# Fitting an antibody to a Brachyspira lipoprotein

A surface that mixes charged and oily side chains poses an awkward problem. A binder must cover the nonpolar parts while finding partners for any charges it takes out of water. The site considered here, on a periplasmic or secreted lipoprotein from Brachyspira, is such a surface: a lysine-bearing helix and the loops around it.

Target sequence: MKATYIITLLKKDGWFQVAQKGSHKQFKHNTKKGRVTVPYHSNIDLSIAVIKSIEKQAKIKILNK

Starting antibody Fv: VH: QVQLVQSGAEVKKPGASVKVSCKASGYTFTNSVTNWMRQAPGQGLEWMGWIGHSSGRPTYADKFQGRVTFTLDTSISTAYMELSRLRSDDTAVYYCAREPIRRLDSFEVKWGQGTLVTVSS VL: DVVMTQSPLSLPVTLGQPASISCRSSQSLLQNKDNSVLHWYLQKPGQSPQLLIYLASKRAWGVPDRFSGSGSGTDFTLKISRVEAEDVGVYYCMQDGVTHTTFGQGTKLEIK

Co-folded model of the target and the binder:
Amino acid sequence: MKATYIITLLKKDGWFQVAQKGSHKQFKHNTKKGRVTVPYHSNIDLSIAVIKSIEKQAKIKILNK
Amino acid sequence: QVQLVQSGAEVKKPGASVKVSCKASGYTFTNSVTNWMRQAPGQGLEWMGWIGHSSGRPTYADKFQGRVTFTLDTSISTAYMELSRLRSDDTAVYYCAREPIRRLDSFEVKWGQGTLVTVSS
Amino acid sequence: DVVMTQSPLSLPVTLGQPASISCRSSQSLLQNKDNSVLHWYLQKPGQSPQLLIYLASKRAWGVPDRFSGSGSGTDFTLKISRVEAEDVGVYYCMQDGVTHTTFGQGTKLEIK
């Protein structure tokens, strides 16, 4: 699953980019606490482990089950 | 079930602006997104951008960046699209479409009825 | 932006016969091994677009089973097993697998 699609899902959930540290984009939400960090390589798929970490940070469901 | 009702047809002169409204009736989707599309006569659908309801942050298609503004009035469940510096080739039917929070395995969308904007000198 | 290319652009069909519409994307729409972020719409004359197929192959609620979608990655097909008069209109493929959504050019289906 591409980082660009994950970022699209985050933006649709209300997350917005606030910083970039190297290849990592950081997102905040007006009503959800914390930050979400997405490794950004538009041509490379994110691992399942990374996607699960993003699900936890963003409190959204991206993977089935 | 959500129904989206758009504002009525408009006739504008070149150089003017137009503001189209899109109001949800029935009940309001929380944490949803409103997309805006247009369709010139006899032509295909063209995406203009979207606005996230929880963030209030728009994303604009490159073609419209600098000429279009999306806004919300959440108290009346209404989204707005304003297109400035109108040209004759902006004549089109403008559509809103609202989608709830996207999950990986789903896709739900409701479309408004469309708003004809005619730009003529 | 991701370019979506439909063929044919005009599709005259005899009532009761099958129809097939192709859509190709300039980059992969695969979100995982099972789903591609590709949707099909039908716009009947004088109406707003209505969703037919989502995620390449899933029928939207109330869509007859004579409509089916297939394909993965960059190549997708919409099939109508037996065309009925109510199927007349313009068919669009659409992707929203990246932040910017794009539509195909449309395929106009007519009864000949």

All structures and binding effects are computed with a model, not measured. Residues are numbered sequentially along each chain, without an antibody numbering scheme.

At the outset, target K12 forms salt bridges with heavy-chain E99 and light-chain D96 and rests against heavy-chain V33 and W50. Farther along the helix, target Y5 meets heavy-chain L104 and light-chain Q31 and V37. Each mutant is made from, and compared with, the best design so far, called the template.

## Heavy-chain G52S

Heavy-chain G52S, in CDR-H2, is predicted to boost binding. Glycine has no lasting contact with the target, whereas serine hydrogen-bonds to the backbone of target K12 and G14 at the end of the helix. Other contacts appear too, including heavy-chain I101 against target K12. The small hydroxyl side chain probably anchors the loop without crowding it. This mutant becomes the template.

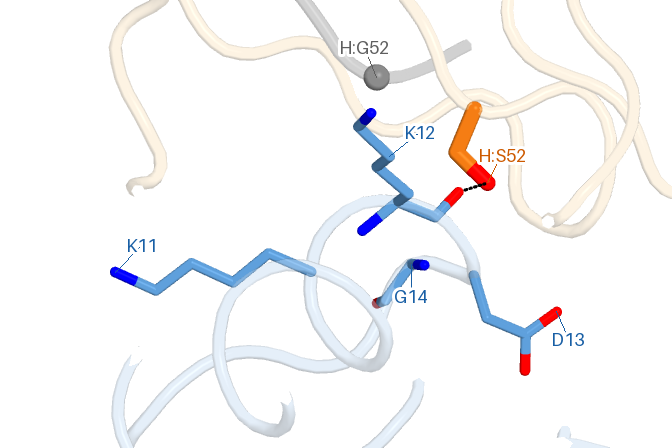
Heavy-chain G52S beside target K12 and G14, with the old side chain in gray, the new one in orange and target residues in blue. These views use one predicted model apiece and draw its polar contacts as dashes; the text follows the consensus of the predictions, so the two can differ.

## Heavy-chain V33Q and I101A

With heavy-chain V33Q in CDR-H1 and I101A in CDR-H3, computed binding goes down sharply. Both original side chains lie against target K12, and the mutant cannot be placed reliably on the target. Lysine has a long hydrocarbon stem, which may be poorly served when one neighbor turns polar and another shrinks. Neither swap is kept.

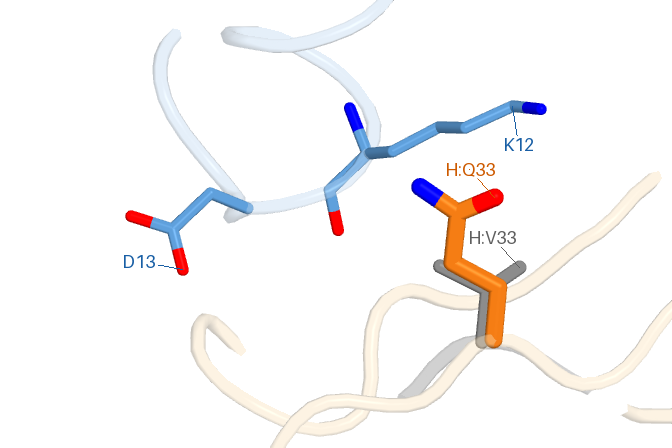
Heavy-chain V33Q near target K12 and D13, with the mutant laid onto the template's pose.

## Heavy-chain W50Y and I101K

The predicted effect of heavy-chain W50Y and I101K is negative. In the template, the CDR-H2 tryptophan covers target K11 and K12, and the isoleucine also touches K12. No dependable arrangement emerges for the mutant. A smaller ring or a new positive charge beside the target's lysines could be responsible, and the template stands.

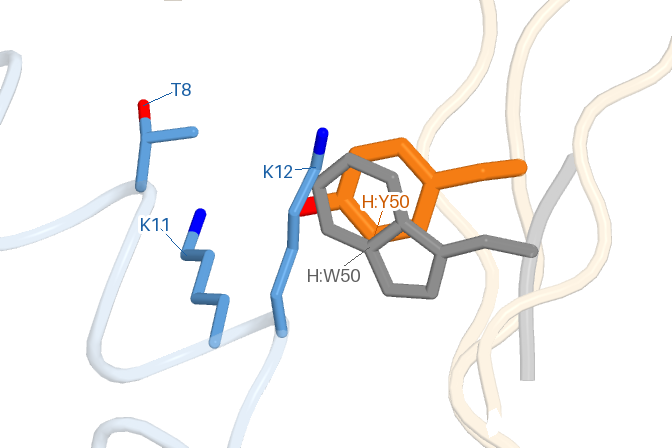
Heavy-chain W50Y with target T8, K11 and K12.

## Heavy-chain R103N and light-chain G97L

Pairing heavy-chain R103N with light-chain G97L leaves computed binding about the same. In CDR-H3, an arginine close to the like-charged target K61 gives way to an asparagine that hydrogen-bonds to target N64. In CDR-L3, glycine only grazes the helix, while leucine lies against target Y5 and makes a backbone hydrogen bond to target T8.

Losses may offset these gains, since heavy-chain R102 and L104 give up hydrogen bonds to target Y5 and N64, respectively. The swaps are not carried forward.

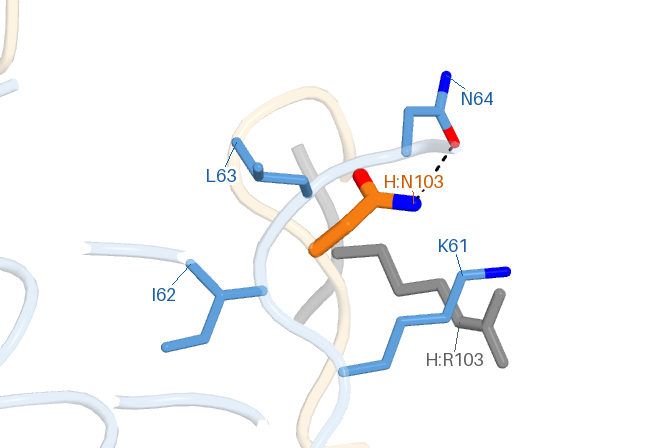
Heavy-chain R103N alongside target K61 through N64.

## Light-chain Q31L and T99D

Together, light-chain Q31L and T99D are predicted to be helpful. In CDR-L1, leucine loses glutamine's hydrogen bond to target Y5 but still touches the ring, reaches target M1 and keeps the backbone pairing with target K2. In CDR-L3, aspartate turns threonine's hydrogen bond with target K11 into a salt bridge and preserves the backbone bond to target T8.

Either the nonpolar contact or the charge pairing could account for the gain. Both swaps enter the template.

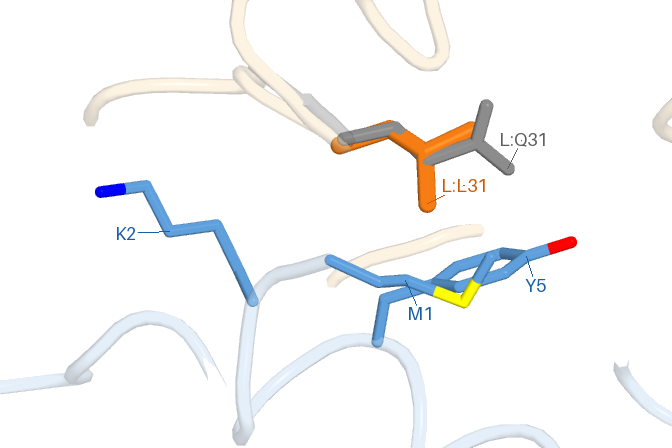
Light-chain Q31L next to target M1, K2 and Y5.

## Heavy-chain R57V

Heavy-chain R57V is predicted to diminish binding. The CDR-H2 arginine stretches across target G14 and F16, but valine merely brushes target G14 and N30. The short, branched side chain seems unable to reach the aromatic ring, although light-chain G97 also loses a backbone hydrogen bond to target T8. Arginine stays.

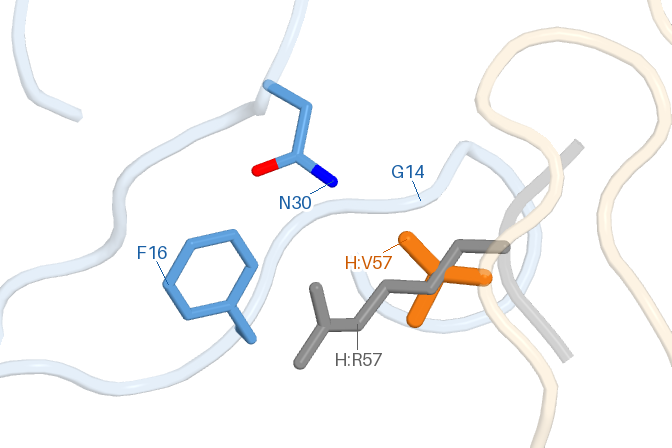
Heavy-chain R57V with target G14, F16 and N30.

## Heavy-chain S55Q and I101D

For heavy-chain S55Q with I101D, the predicted effect is strongly negative. The template's CDR-H2 serine skims target D13, G14 and H29, and its isoleucine sits against target K12 and D13. The mutant has no trustworthy placement. The new aspartate may be repelled by target D13, or glutamine may be too long for its position. Both swaps are dropped.

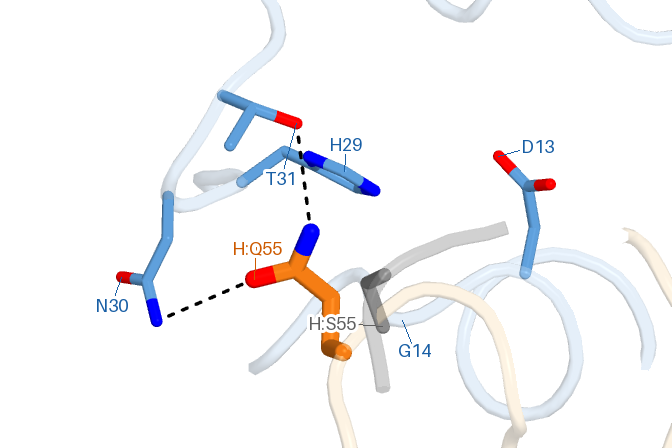
Heavy-chain S55Q near target D13, G14 and H29.

## Heavy-chain S52D and R103F

Heavy-chain S52D and R103F are predicted to be very harmful as a pair. In this template the serine hydrogen-bonds to the backbone of target K12 and D13, while the arginine has no persistent partner. The mutant's contacts are too uncertain to read. Aspartate would be a poor partner for backbone carbonyls because it cannot donate a hydrogen bond, but phenylalanine may share the blame. The template is unchanged.

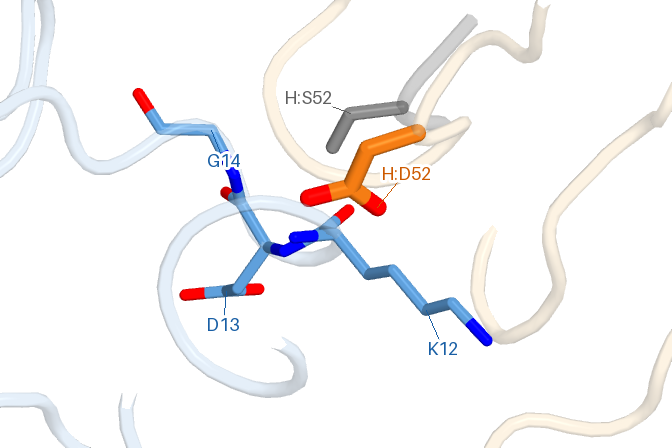
Heavy-chain S52D by target K12, D13 and G14, with the mutant laid onto the template's pose.

## Light-chain D99Y

Light-chain D99Y is predicted to be harmless, with no clear gain. Tyrosine gives up the salt bridge to target K11 and leans on target T4 and I7, while the backbone hydrogen bond to target T8 persists. Nonpolar contact can apparently stand in for charge pairing here. The template keeps aspartate.

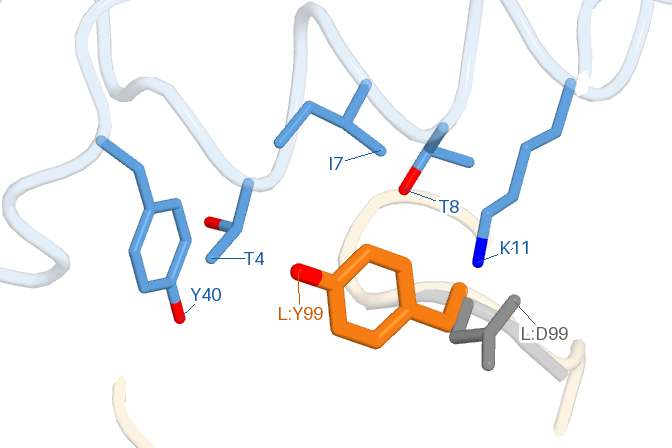
Light-chain D99Y among target T4, I7, T8 and K11.

## Heavy-chain S54P and R57H

When heavy-chain S54P and R57H are combined in CDR-H2, computed binding goes down steeply. Serine hydrogen-bonds to target D13, whereas proline makes only glancing contact. Histidine retains arginine's contact with target F16 but not with target G14. Proline lacks a hydrogen-bond donor and restricts the backbone, so it may disturb the loop, though its effect cannot be separated from that of histidine. Neither is adopted.

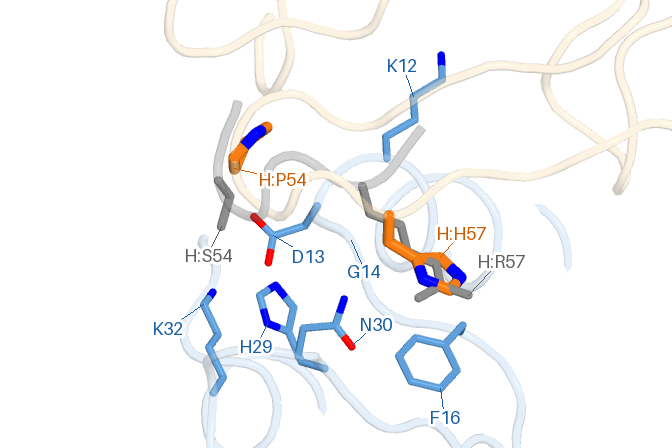
Heavy-chain S54P and R57H with target K12, D13, G14 and F16.

## Heavy-chain R102I and D105A

Heavy-chain R102I and D105A, both in CDR-H3, are predicted to diminish binding. Isoleucine settles against target L9 and I62, which arginine hardly reaches in this template, but alanine loses aspartate's contact with target N64. That loss may outweigh the added nonpolar contact, or the charged residues may help shape the loop. The template retains both originals.

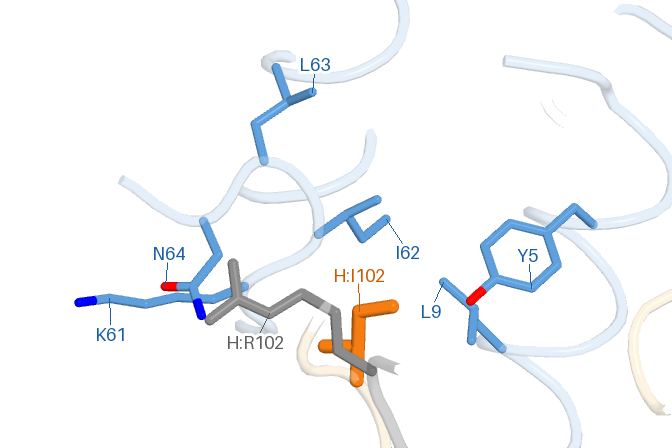
Heavy-chain R102I near target L9, K61 and I62.

## Heavy-chain W50Q and S52L

The mutant carrying heavy-chain W50Q and S52L has a large negative predicted effect. It removes both the ring that covers target K11 and K12 and the hydroxyl that bonds to the backbone of target K12 and D13. No convincing complex is found, so lost contacts and crowding by leucine are only plausible explanations. The swaps are set aside.

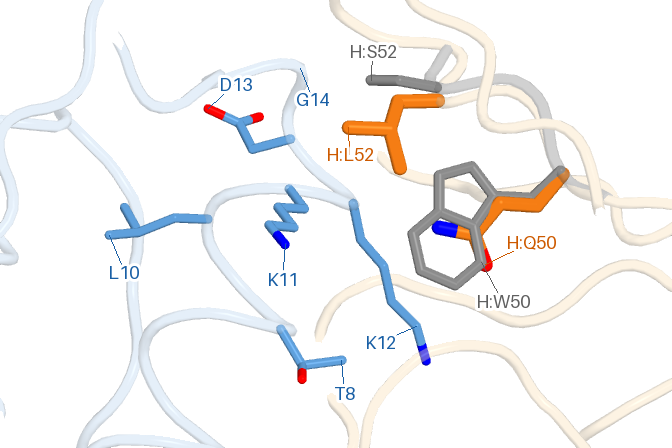
Heavy-chain W50Q and S52L near target K11 through G14, with the mutant laid onto the template's pose.

## Light-chain L31E

Light-chain L31E is predicted to be harmful. Glutamate keeps leucine's contacts with target M1, K2 and Y5 and even adds a hydrogen bond to Y5, so the local contacts do not explain the result. Partly burying a charge may be costly, and elsewhere heavy-chain D105 loses touch with target N64. Leucine remains in the template.

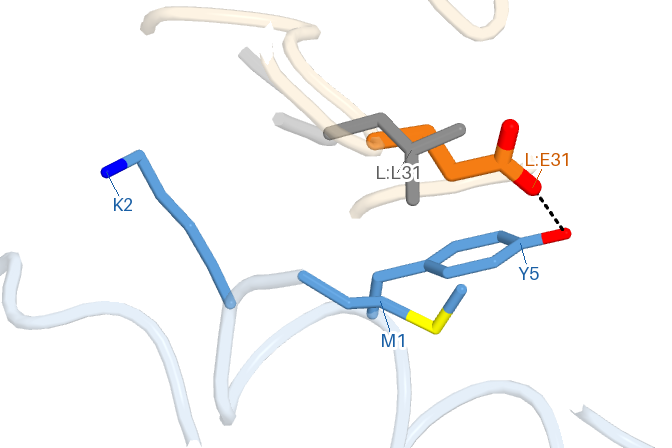
Light-chain L31E beside target M1, K2 and Y5.

## Light-chain L31Q and G97F

With light-chain L31Q and G97F, computed binding goes up. The restored glutamine lets go of target M1 but maintains contact with target K2 and Y5. Phenylalanine keeps glycine's backbone hydrogen bond to target T8 and spreads its ring over target K2, T4 and Y5. Heavy-chain R103 and L104 also gain contacts with target I62.

The added aromatic surface is a likely contributor, but no mutant tests it alone. Both swaps are carried forward.

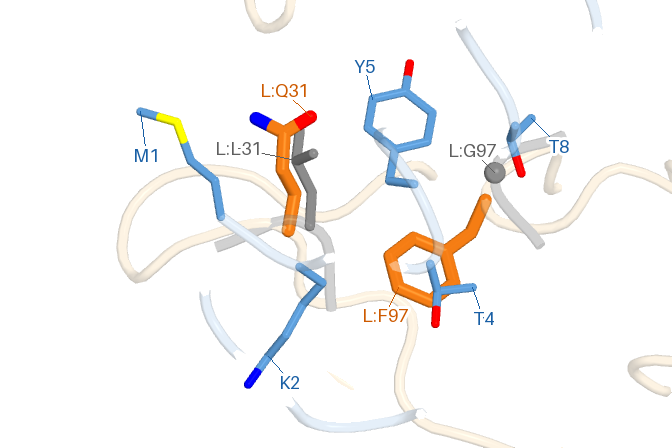
Light-chain L31Q and G97F with target M1, K2, T4, Y5 and T8.

## Heavy-chain S52H and light-chain V37L

Heavy-chain S52H with light-chain V37L is predicted to diminish binding greatly. In the template, serine bonds to the backbone of target K12 and G14, and the CDR-L1 valine touches target Y5. The mutant's position on the target is unresolved. Both replacements are larger, so crowding at either spot is possible. The template stays as it is.

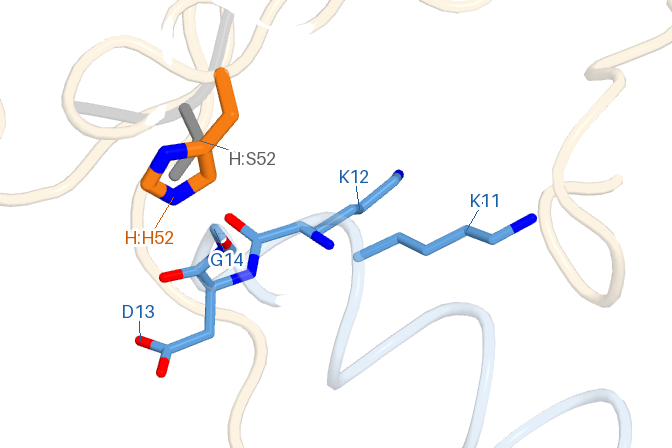
Heavy-chain S52H next to target K11 through G14.

## What this target wants from a binder

The best design overall is the mutant made by light-chain L31Q and G97F. It differs from the start by heavy-chain G52S and light-chain G97F and T99D. Its predicted binding is far better than that of the start, and its interface is modelled with moderate confidence.

Final sequence: VH: QVQLVQSGAEVKKPGASVKVSCKASGYTFTNSVTNWMRQAPGQGLEWMGWISHSSGRPTYADKFQGRVTFTLDTSISTAYMELSRLRSDDTAVYYCAREPIRRLDSFEVKWGQGTLVTVSS VL: DVVMTQSPLSLPVTLGQPASISCRSSQSLLQNKDNSVLHWYLQKPGQSPQLLIYLASKRAWGVPDRFSGSGSGTDFTLKISRVEAEDVGVYYCMQDFVDHTTFGQGTKLEIK

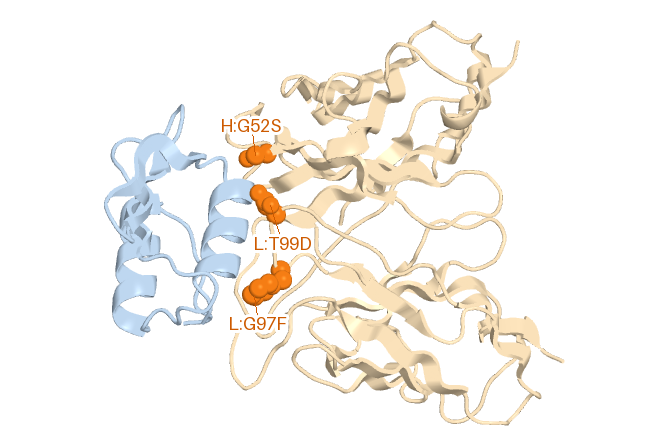
The whole final complex, with the target in pale blue, the binder in pale orange and side chains that differ from the start as orange spheres.

The predictions favor a binder that serves both parts of target K12, with acidic heavy-chain E99 and light-chain D96 for its charge and nonpolar heavy-chain V33, W50 and I101 around its stem. At the end of the helix they favor a small hydrogen-bond donor, heavy-chain S52, the only gain traced to a single swap. Nearby, the long heavy-chain R57 reaches target F16.

Around target Y5, the favored design supplies heavy-chain L104 and light-chain V37 and F97, with uncharged glutamine or leucine preferred at light-chain position 31. Light-chain position 99 accepts aspartate or tyrosine, each keeping the backbone bond to target T8.

The predictions most directly disfavor valine at heavy-chain position 57 and glutamate at light-chain position 31. Paired swaps also argue, less conclusively, against bulk or charge at heavy-chain position 52, proline at heavy-chain position 54, and smaller or more polar side chains in the nonpolar cover over target K12.